# Edits to a minibinder against phosphocarrier protein HPr

Target, phosphocarrier protein HPr: MLRAALLTIQTAQNIVIVQEVVVKNQAGLHTRPAAAVVKLASRFKSDFFIEMQGVVINAKSIIGVMSLAAPKGTKLTLKLDGEDADEAARQLVEFFEQGFGEQ

Starting binder: HETIEERAERELAPIKAEFAREQEPVLLKQFGEFLAEAKARGVDVTDLAAAVALMDELAPALDKVRQPLVRKFERREEPIRRRARRELAAQ

The predicted pose of the binder on its target:
């Protein structure tokens, strides 16, 4: 029983994904895309953080994402940590690369 | 030595840097205005649905403040991008 429980814990591992993106839309990470990023991230169980110039914010928070004030051309590091981090990262990176569906 | 794409990126870089400097205070102002309005209405911004609903309502007014700056820089970048597109198509 104890060995089976320990094995179960050992086989349940979080995936950590670290990926760099660049803000591509003309308006930057303004109110609409900030809300959309948080909404998308909230579909996943993984923790999501964004680092900008050494500052790390909780990207499942609208306050966190808006506080970045990231204009077009800003480099951001996305960090996803959880069982669904692979899929979360794939969708979030694609959303950034599409410029949040804006010009 | 320099490709068409590399030249375009070199010419765009200072324009992008200037845009970032001018846009950052506008984004911070929009953030502050959102927080002030949430406070005035008693909206809890940690409640995602409420925060998104308020943000959706405020977006048109906030977009108007930002649009002139975005258009100014699009006008400066477009000739560079258009030249690169024409030169690539001519290869």
């Amino acid at each position: 029983m104890l060995r089976a429980a320990l094995l179960t814990i050992q086989t349940a591992q979080n995936i950590v994904i670290v990926q760099e993106v660049v803000v591509k839309n003309q308006a930057g990470l303004h109110t609409r895309p900030a809300a959309a990023v948080v909404k998308l991230a909230s579909r996943f169980k993984s923790d999501f953080f964004i680092e900008m110039q050494g500052v790390v914010i909780n990207a499942k928070s609208i306050i966190g994402v808006m506080s970045l004030a990231a204009p077009k051309g800003t480099k951001l590091t996305l960090k996803l940590d959880g069982e669904d981090a692979d899929e979360a990262a794939r969708q979030l990176v694609e959303f950034f690369e599409q410029g949040f569906g804006e010009q | 030595h320099e490709t068409i794409e590399e030249r375009a990126e070199r010419e765009l870089a200072p324009i992008k840097a200037e845009f970032a400097r001018e846009q950052e205070p506008v984004l911070l102002k929009q953030f502050g205005e959102f927080l002030a309005e949430a406070k005035a209405r008693g909206v809890d911004v940690t409640d995602l649905a409420a925060a998104v609903a308020l943000m959706d309502e405020l977006a048109p007014a906030l977009d108007k403040v930002r649009q002139p700056l975005v258009r100014k820089f699009e006008r400066r970048e477009e000739p560079i991008r258009r030249r690169a597109r024409r030169e690539l198509a001519a290869q």

All structures and binding effects described here come from computation, not from measurement.

## p.Arg81Met

Arg81, in the binder's second helix, has no lasting contact with HPr in the starting design. With methionine here, the binder is predicted to bind much more weakly. The variant cannot be placed reliably on the target, and the contacts do not explain why. The starting sequence remains the working design.

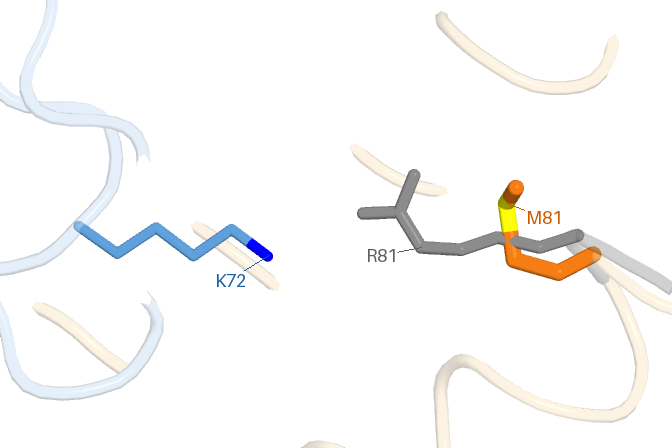
The p.Arg81Met variant laid onto the starting pose near target Lys72, with the old side chain gray, the new one orange and target residues blue. The close-ups each come from a single predicted structure, whose polar contacts are dashed; the text counts only contacts that most of the models share.

## p.Met55Val

Binder Met55, in helix 2, lies against target Thr31, Ala35, Ile62 and Met66. The modelled interaction gets much stronger with valine. Val55 keeps the contacts with Thr31 and Ala35 but no longer reaches the other two. A short, branched side chain may let the helices settle together more easily, and it has less flexibility to lose on binding. This edit enters the working design.

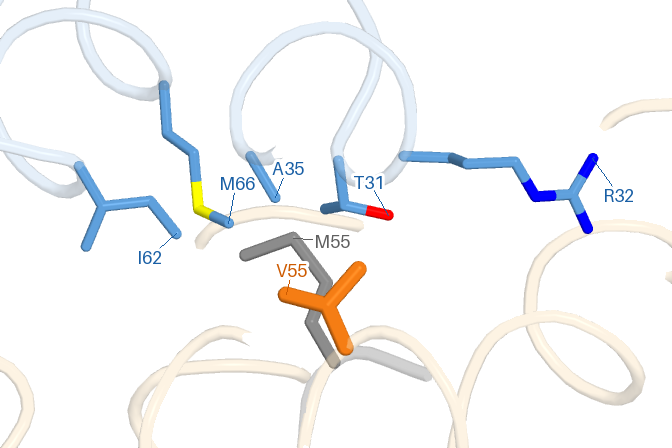
Binder edit p.Met55Val among target Thr31, Arg32, Ala35, Ile62 and Met66.

## p.Leu48Ala

In the working design, Leu48 of helix 2 rests on target Val38 and Lys39. The alanine variant is a poorer predicted binder and is set aside. Ala48 only grazes target Val38 and Lys60. Elsewhere, binder Gln30 meets target Thr31 and binder Val52 meets target Ala35, while binder Asp63 loses its salt bridge to target Arg32. A methyl group is probably too small to cover the nonpolar surface around Val38.

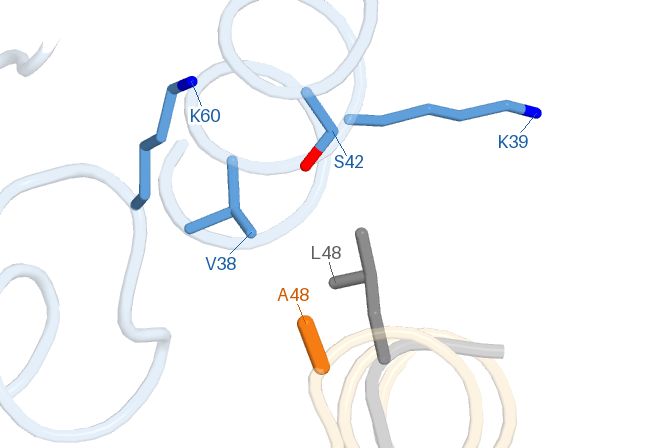
The p.Leu48Ala site with target Val38, Lys39, Ser42 and Lys60.

## p.Ala20Tyr

Ala20, in the binder's first helix, sits against target Pro71. Tyrosine is disfavored by the calculation, so alanine stays. Tyr20 contacts target Lys72 instead of the proline, which suggests that the ring cannot fit where the methyl group did and gives up a close nonpolar contact.

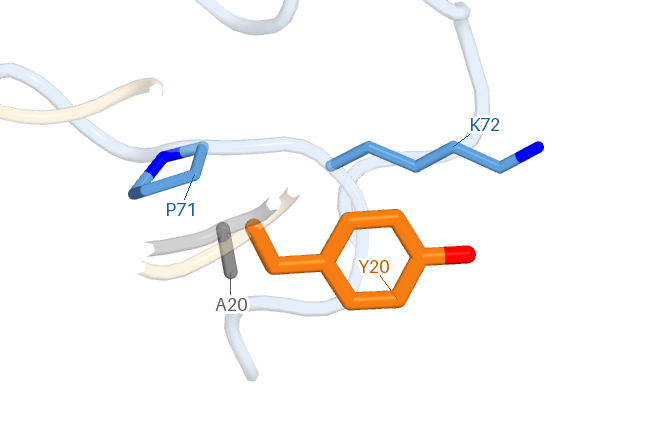
Binder edit p.Ala20Tyr beside target Pro71 and Lys72.

## p.Leu48Tyr

This edit puts an aromatic ring in place of binder Leu48, the helix 2 neighbor of target Val38 and Lys39. The variant is expected to be a much weaker binder and is not kept. Tyr48 touches the same residues, so the contacts alone do not explain the drop. The rigid ring and its polar hydroxyl may suit this patch less well than an aliphatic group.

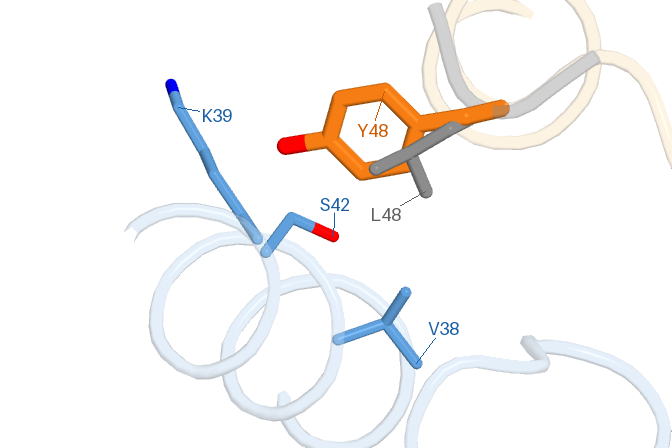
The p.Leu48Tyr site with target Val38, Lys39 and Ser42.

## p.Leu27Arg

Binder Leu27 reaches from helix 1 to the target loop residues His30, Ala69 and Ala70. Arginine makes the modelled interaction far weaker, and leucine is retained. No dependable bound arrangement emerges. A likely cause is the cost of putting a long, charged side chain into a confined and largely nonpolar site.

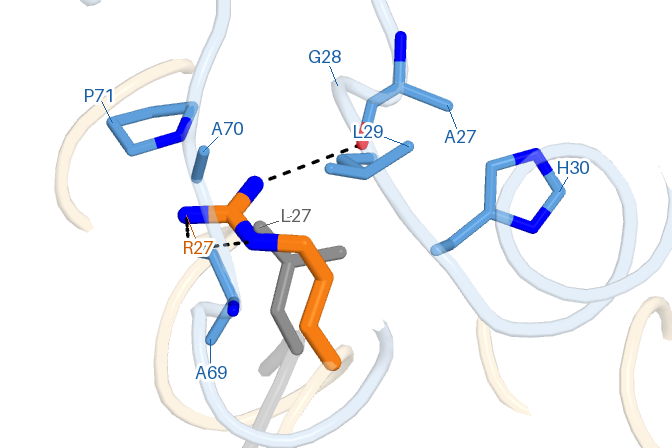
Binder edit p.Leu27Arg amid target loop residues including His30, Ala69 and Ala70.

## p.Ala59Gly

Ala59, in binder helix 2, makes only glancing contact with target Arg32. Predicted binding is about the same with glycine. Gly59 has no persistent partner on HPr, so the alanine methyl group seems to contribute little. The working design keeps Ala59.

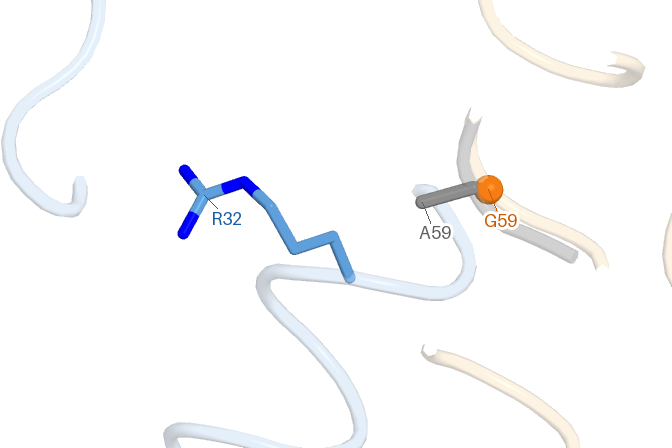
The p.Ala59Gly site and target Arg32.

## p.Ala20Ile

Isoleucine replaces binder Ala20, whose methyl group meets target Pro71 from helix 1. The result is a far poorer predicted binder, and the edit is dropped. Its position on HPr is too uncertain to assign contacts. Taken with the tyrosine variant, this suggests that space is tight here, and that branching next to the backbone is especially hard to accommodate.

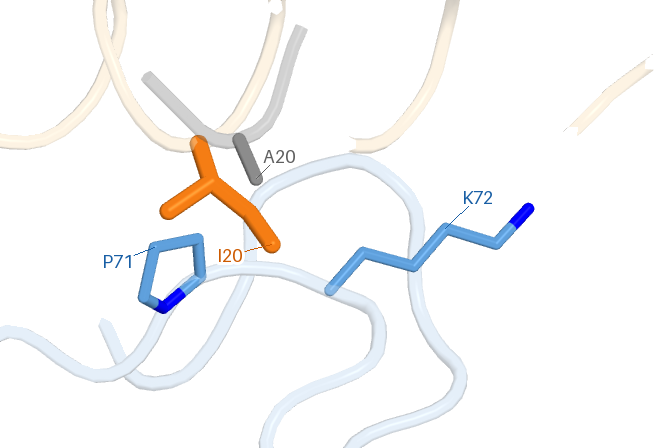
Binder edit p.Ala20Ile beside target Pro71 and Lys72.

## p.Arg66Lys

Binder Arg66, in helix 2, lies along target Ala27 and His30, close to the like charge of target Arg32. The calculation has no clear preference between arginine and lysine. Lys66 keeps the Ala27 and His30 contacts and hydrogen-bonds to the Ala27 backbone, while binder Val55 gains contact with Arg32. Either long, basic side chain apparently serves, and Arg66 stays.

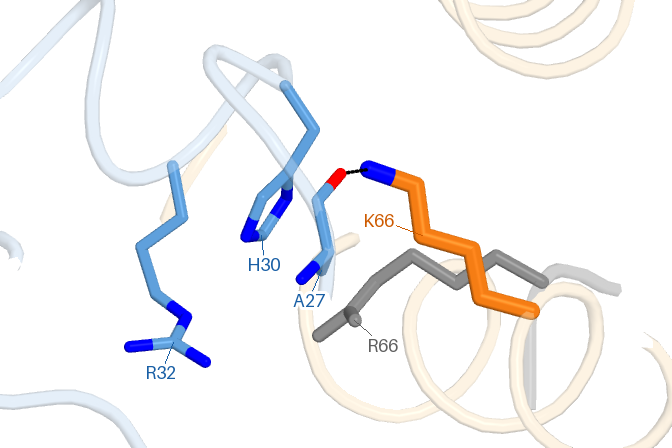
The p.Arg66Lys site with target Ala27, His30 and Arg32.

## p.Leu27Phe

Here phenylalanine replaces binder Leu27, the helix 1 residue against target His30, Ala69 and Ala70. This variant is predicted to bind far more weakly and is discarded. It yields no trustworthy model of the complex. Hydrophobicity alone seems insufficient, probably because a broad, flat ring does not fit between the target loops.

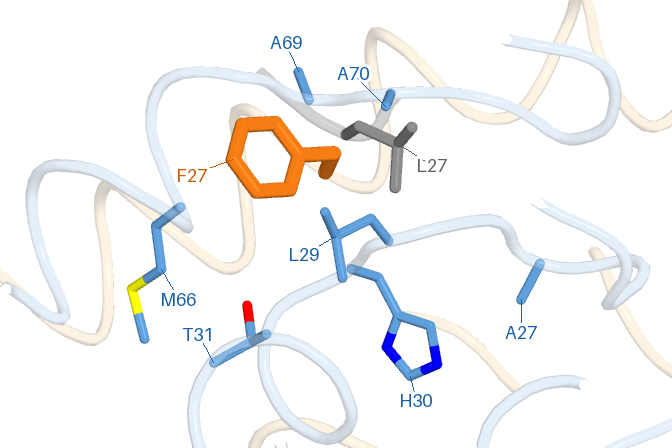
Binder edit p.Leu27Phe with target residues including His30, Met66, Ala69 and Ala70.

## p.Leu27Ile

Binder Leu27, with its contacts to target His30, Ala69 and Ala70, changes to its isomer. The modelled interaction is essentially unchanged in strength. Ile27 touches target Gly28, His30, Ala69 and Pro71. Binder Gln23 loses its contact with Pro71 and its hydrogen bonds to the target backbone at Ala27 and Lys72, while binder Arg66 gains one to the backbone of target Gln26. The site appears to accept an aliphatic group of this size, with some rearrangement. Leucine remains in the working design.

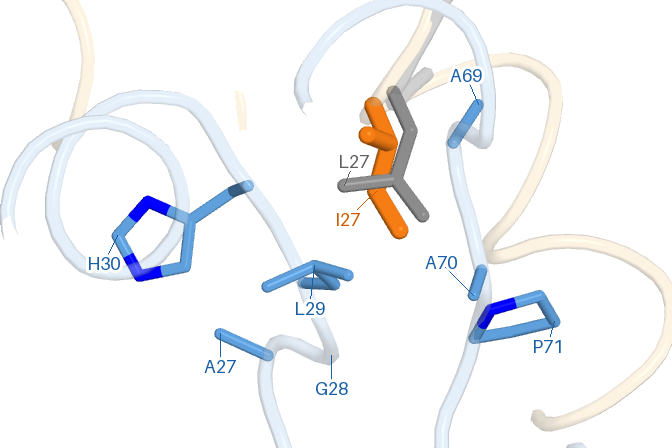
The p.Leu27Ile site with target residues including Gly28, His30, Ala69 and Pro71.

## p.Arg81Leu

In the working design, Arg81 of helix 2 lies near target Lys72, another positive charge. Leucine leaves predicted binding about level and is not adopted. Leu81 makes no regular contact with HPr, so any repulsion it removes is probably minor. Arginine appears dispensable here, and the earlier methionine result, obtained before Val55 was present, remains unexplained.

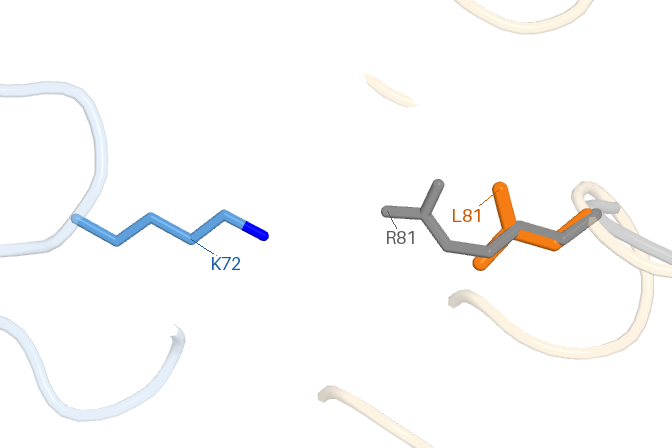
Binder edit p.Arg81Leu and target Lys72.

## p.Phe34Ile

Phe34, in binder helix 1, leans on target Met66. Isoleucine is heavily disfavored by the calculation, so phenylalanine stays. The variant has no well-defined placement on HPr. Aromatic rings pair well with methionine's polarizable sulfur, and the shorter isoleucine may fail to reach it or may disturb the binder's own packing.

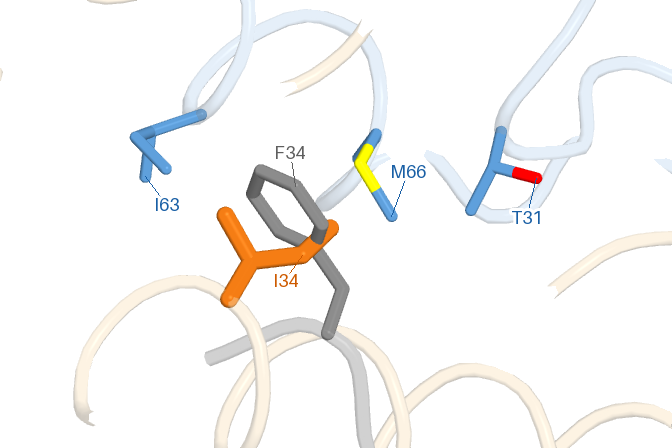
The p.Phe34Ile site with target Thr31, Ile63 and Met66.

## p.Glu24Arg

Binder Glu24, in helix 1, just brushes target Ala69 and Pro71. With arginine, the binder is predicted to bind more tightly. Arg24 lies against both residues and hydrogen-bonds to the backbone of target Leu68 and Ala69, and binder Phe19 gains contact with target Lys72. The likely reason is that arginine can donate hydrogen bonds to backbone carbonyls, which a glutamate carboxylate cannot. Arg24 joins Val55 in the working design.

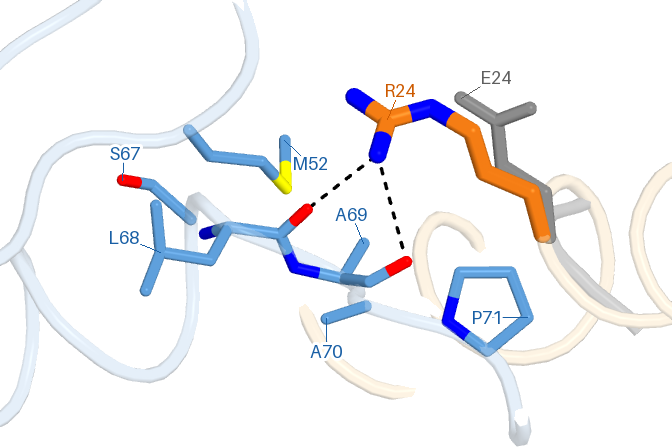
Binder edit p.Glu24Arg with target residues including Leu68, Ala69 and Pro71.

## p.Val70Ser

Val70, in binder helix 2, touches target Gln26. The serine variant is expected to bind about equally well. Ser70 has no stable target contact. Binder Phe19 shifts from target Lys72 to Gln26, while binder Ala20 and Leu27 lose touch with target Pro71 and Ala70, respectively. The valine contact may be peripheral, or Phe19 may compensate for it. Valine is retained.

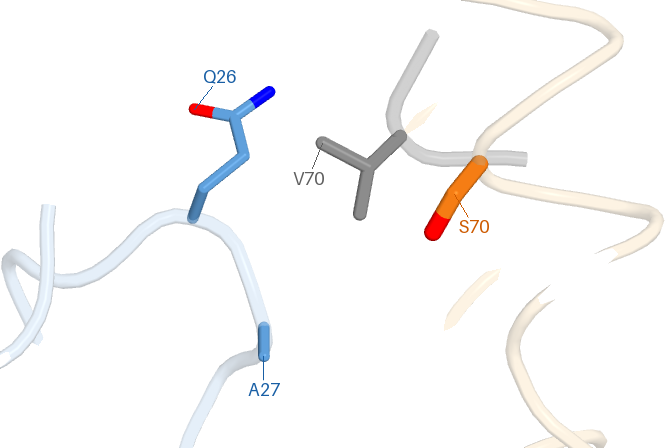
The p.Val70Ser site with target Gln26 and Ala27.

## p.Arg24Lys

Binder Arg24 bonds from helix 1 to the backbone of target Leu68 and Ala69 and rests on Ala69 and Pro71. Lysine gives a comparable predicted binder. Lys24 reproduces these contacts. Elsewhere, binder Phe19 picks up target Gln26, and binder Asp63 loses its salt bridge to target Arg32. What seems to matter is a long, positive hydrogen-bond donor, which both residues supply. The working design keeps arginine.

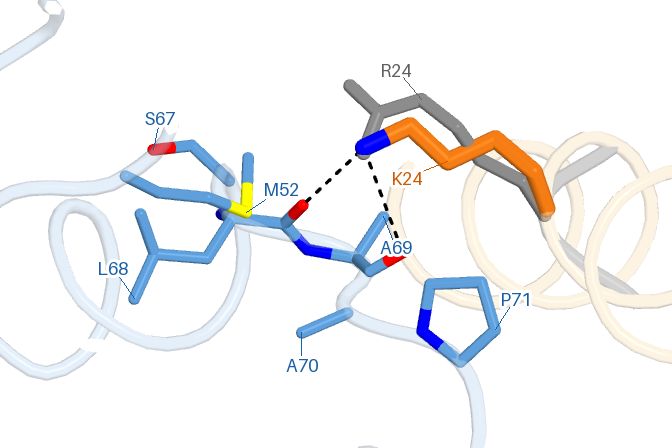
Binder edit p.Arg24Lys with target residues including Leu68, Ala69 and Pro71.

## p.Val45Tyr

Val45 sits in the loop between the binder's helices and contacts target Ile63. The calculation is indifferent to tyrosine here, and valine stays. Tyr45 also meets Ile63, and the loop position probably leaves room for the extra bulk to point toward solvent.

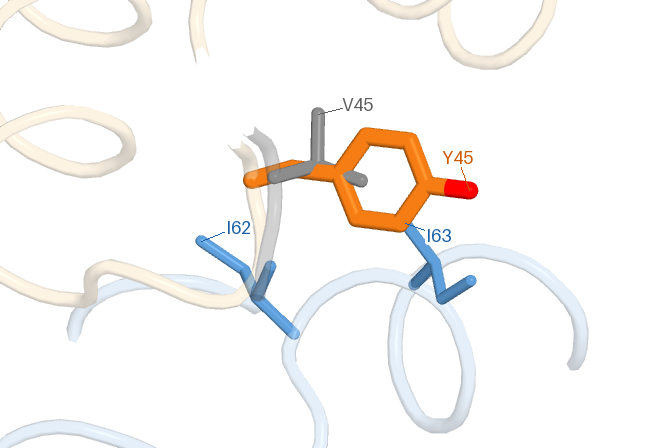
The p.Val45Tyr site with target Ile62 and Ile63.

## p.Ala59Glu

Glutamate replaces binder Ala59, which skims target Arg32 from helix 2. The modelled interaction gets stronger, and the edit is carried forward. Glu59 lies against Arg32, where opposite charges plausibly help, although no salt bridge between them is seen. Binder Asp63 loses its own bridge to Arg32, so Glu59 may be taking over as the acidic partner. Binder Leu27 and Arg66 also lose contact with target Ala70 and Ala27, respectively, and binder Arg81 comes near target Lys72.

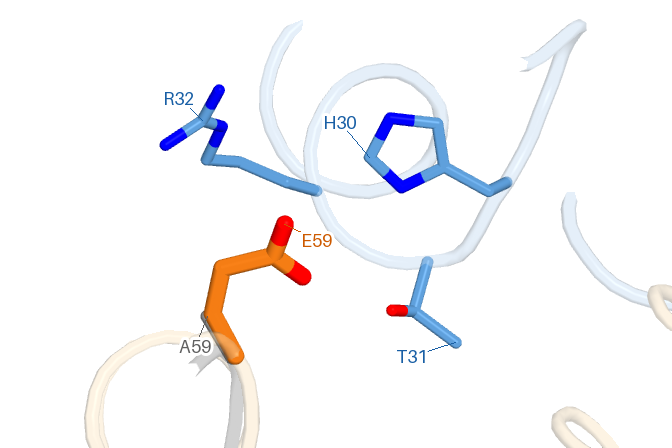
Binder edit p.Ala59Glu with target His30, Thr31 and Arg32.

## p.Leu48Val

Binder Leu48, in helix 2, now contacts only target Val38. Shortening it to valine makes little difference to predicted binding. Val48 touches target Val38 and Lys39, while binder Phe34 gains target Ile62 and binder Val52 gains target Ala35. Set beside alanine and tyrosine, this points to a preference for a medium-sized aliphatic group. Leucine is kept.

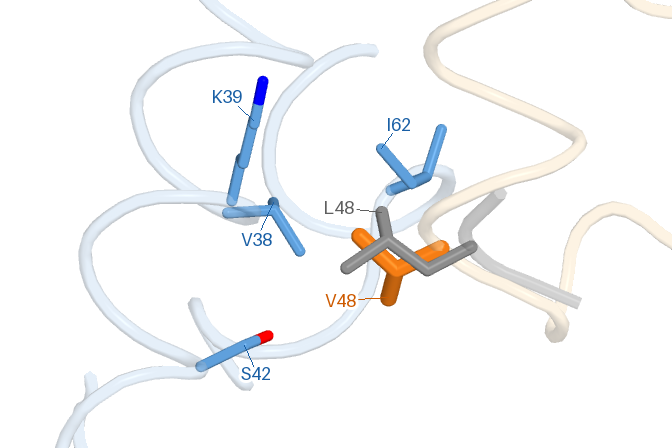
The p.Leu48Val site with target Val38, Lys39, Ser42 and Ile62.

## p.Glu24Arg/p.Met55Val/p.Ala59Glu

The best design overall carries these three edits and is predicted to bind much more tightly than the start, with a confidently modelled interface.

Final binder: HETIEERAERELAPIKAEFAREQRPVLLKQFGEFLAEAKARGVDVTDLAAAVALVDELEPALDKVRQPLVRKFERREEPIRRRARRELAAQ

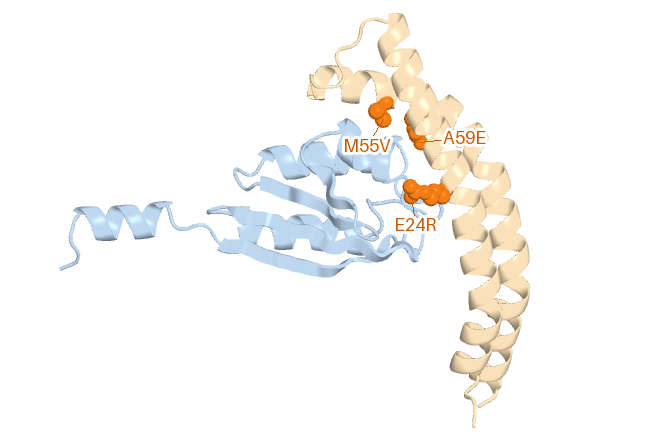
The whole complex, with HPr pale blue, the binder pale orange and the side chains of p.Glu24Arg/p.Met55Val/p.Ala59Glu as orange spheres.

## What HPr wants from a binder

The predictions favor nonpolar side chains closely matched to the available space. On the binder, that means small alanine at position 20 against target Pro71, leucine or isoleucine at 27 against target His30 and Ala69, and phenylalanine at 34 against target Met66. In helix 2, they favor leucine or valine at 48 against target Val38, and valine over methionine at 55 against target Thr31 and Ala35. Binder Phe31 also covers target Ile63, Met66 and Ser67, though no variant tests it.

Among polar residues, the calculation prefers arginine or lysine at binder position 24, bonding to the backbone of target Leu68 and Ala69, and glutamate at 59 beside target Arg32. Binder Gln23, also untested, adds hydrogen bonds to the target backbone. Binder positions 45, 66 and 70 tolerate the replacements tried.

The predictions argue against bulk at binder position 20, glutamate at 24, arginine or phenylalanine at 27, isoleucine at 34, and very small or aromatic side chains at 48. Methionine at 81 is also disfavored in the starting design, for no evident reason.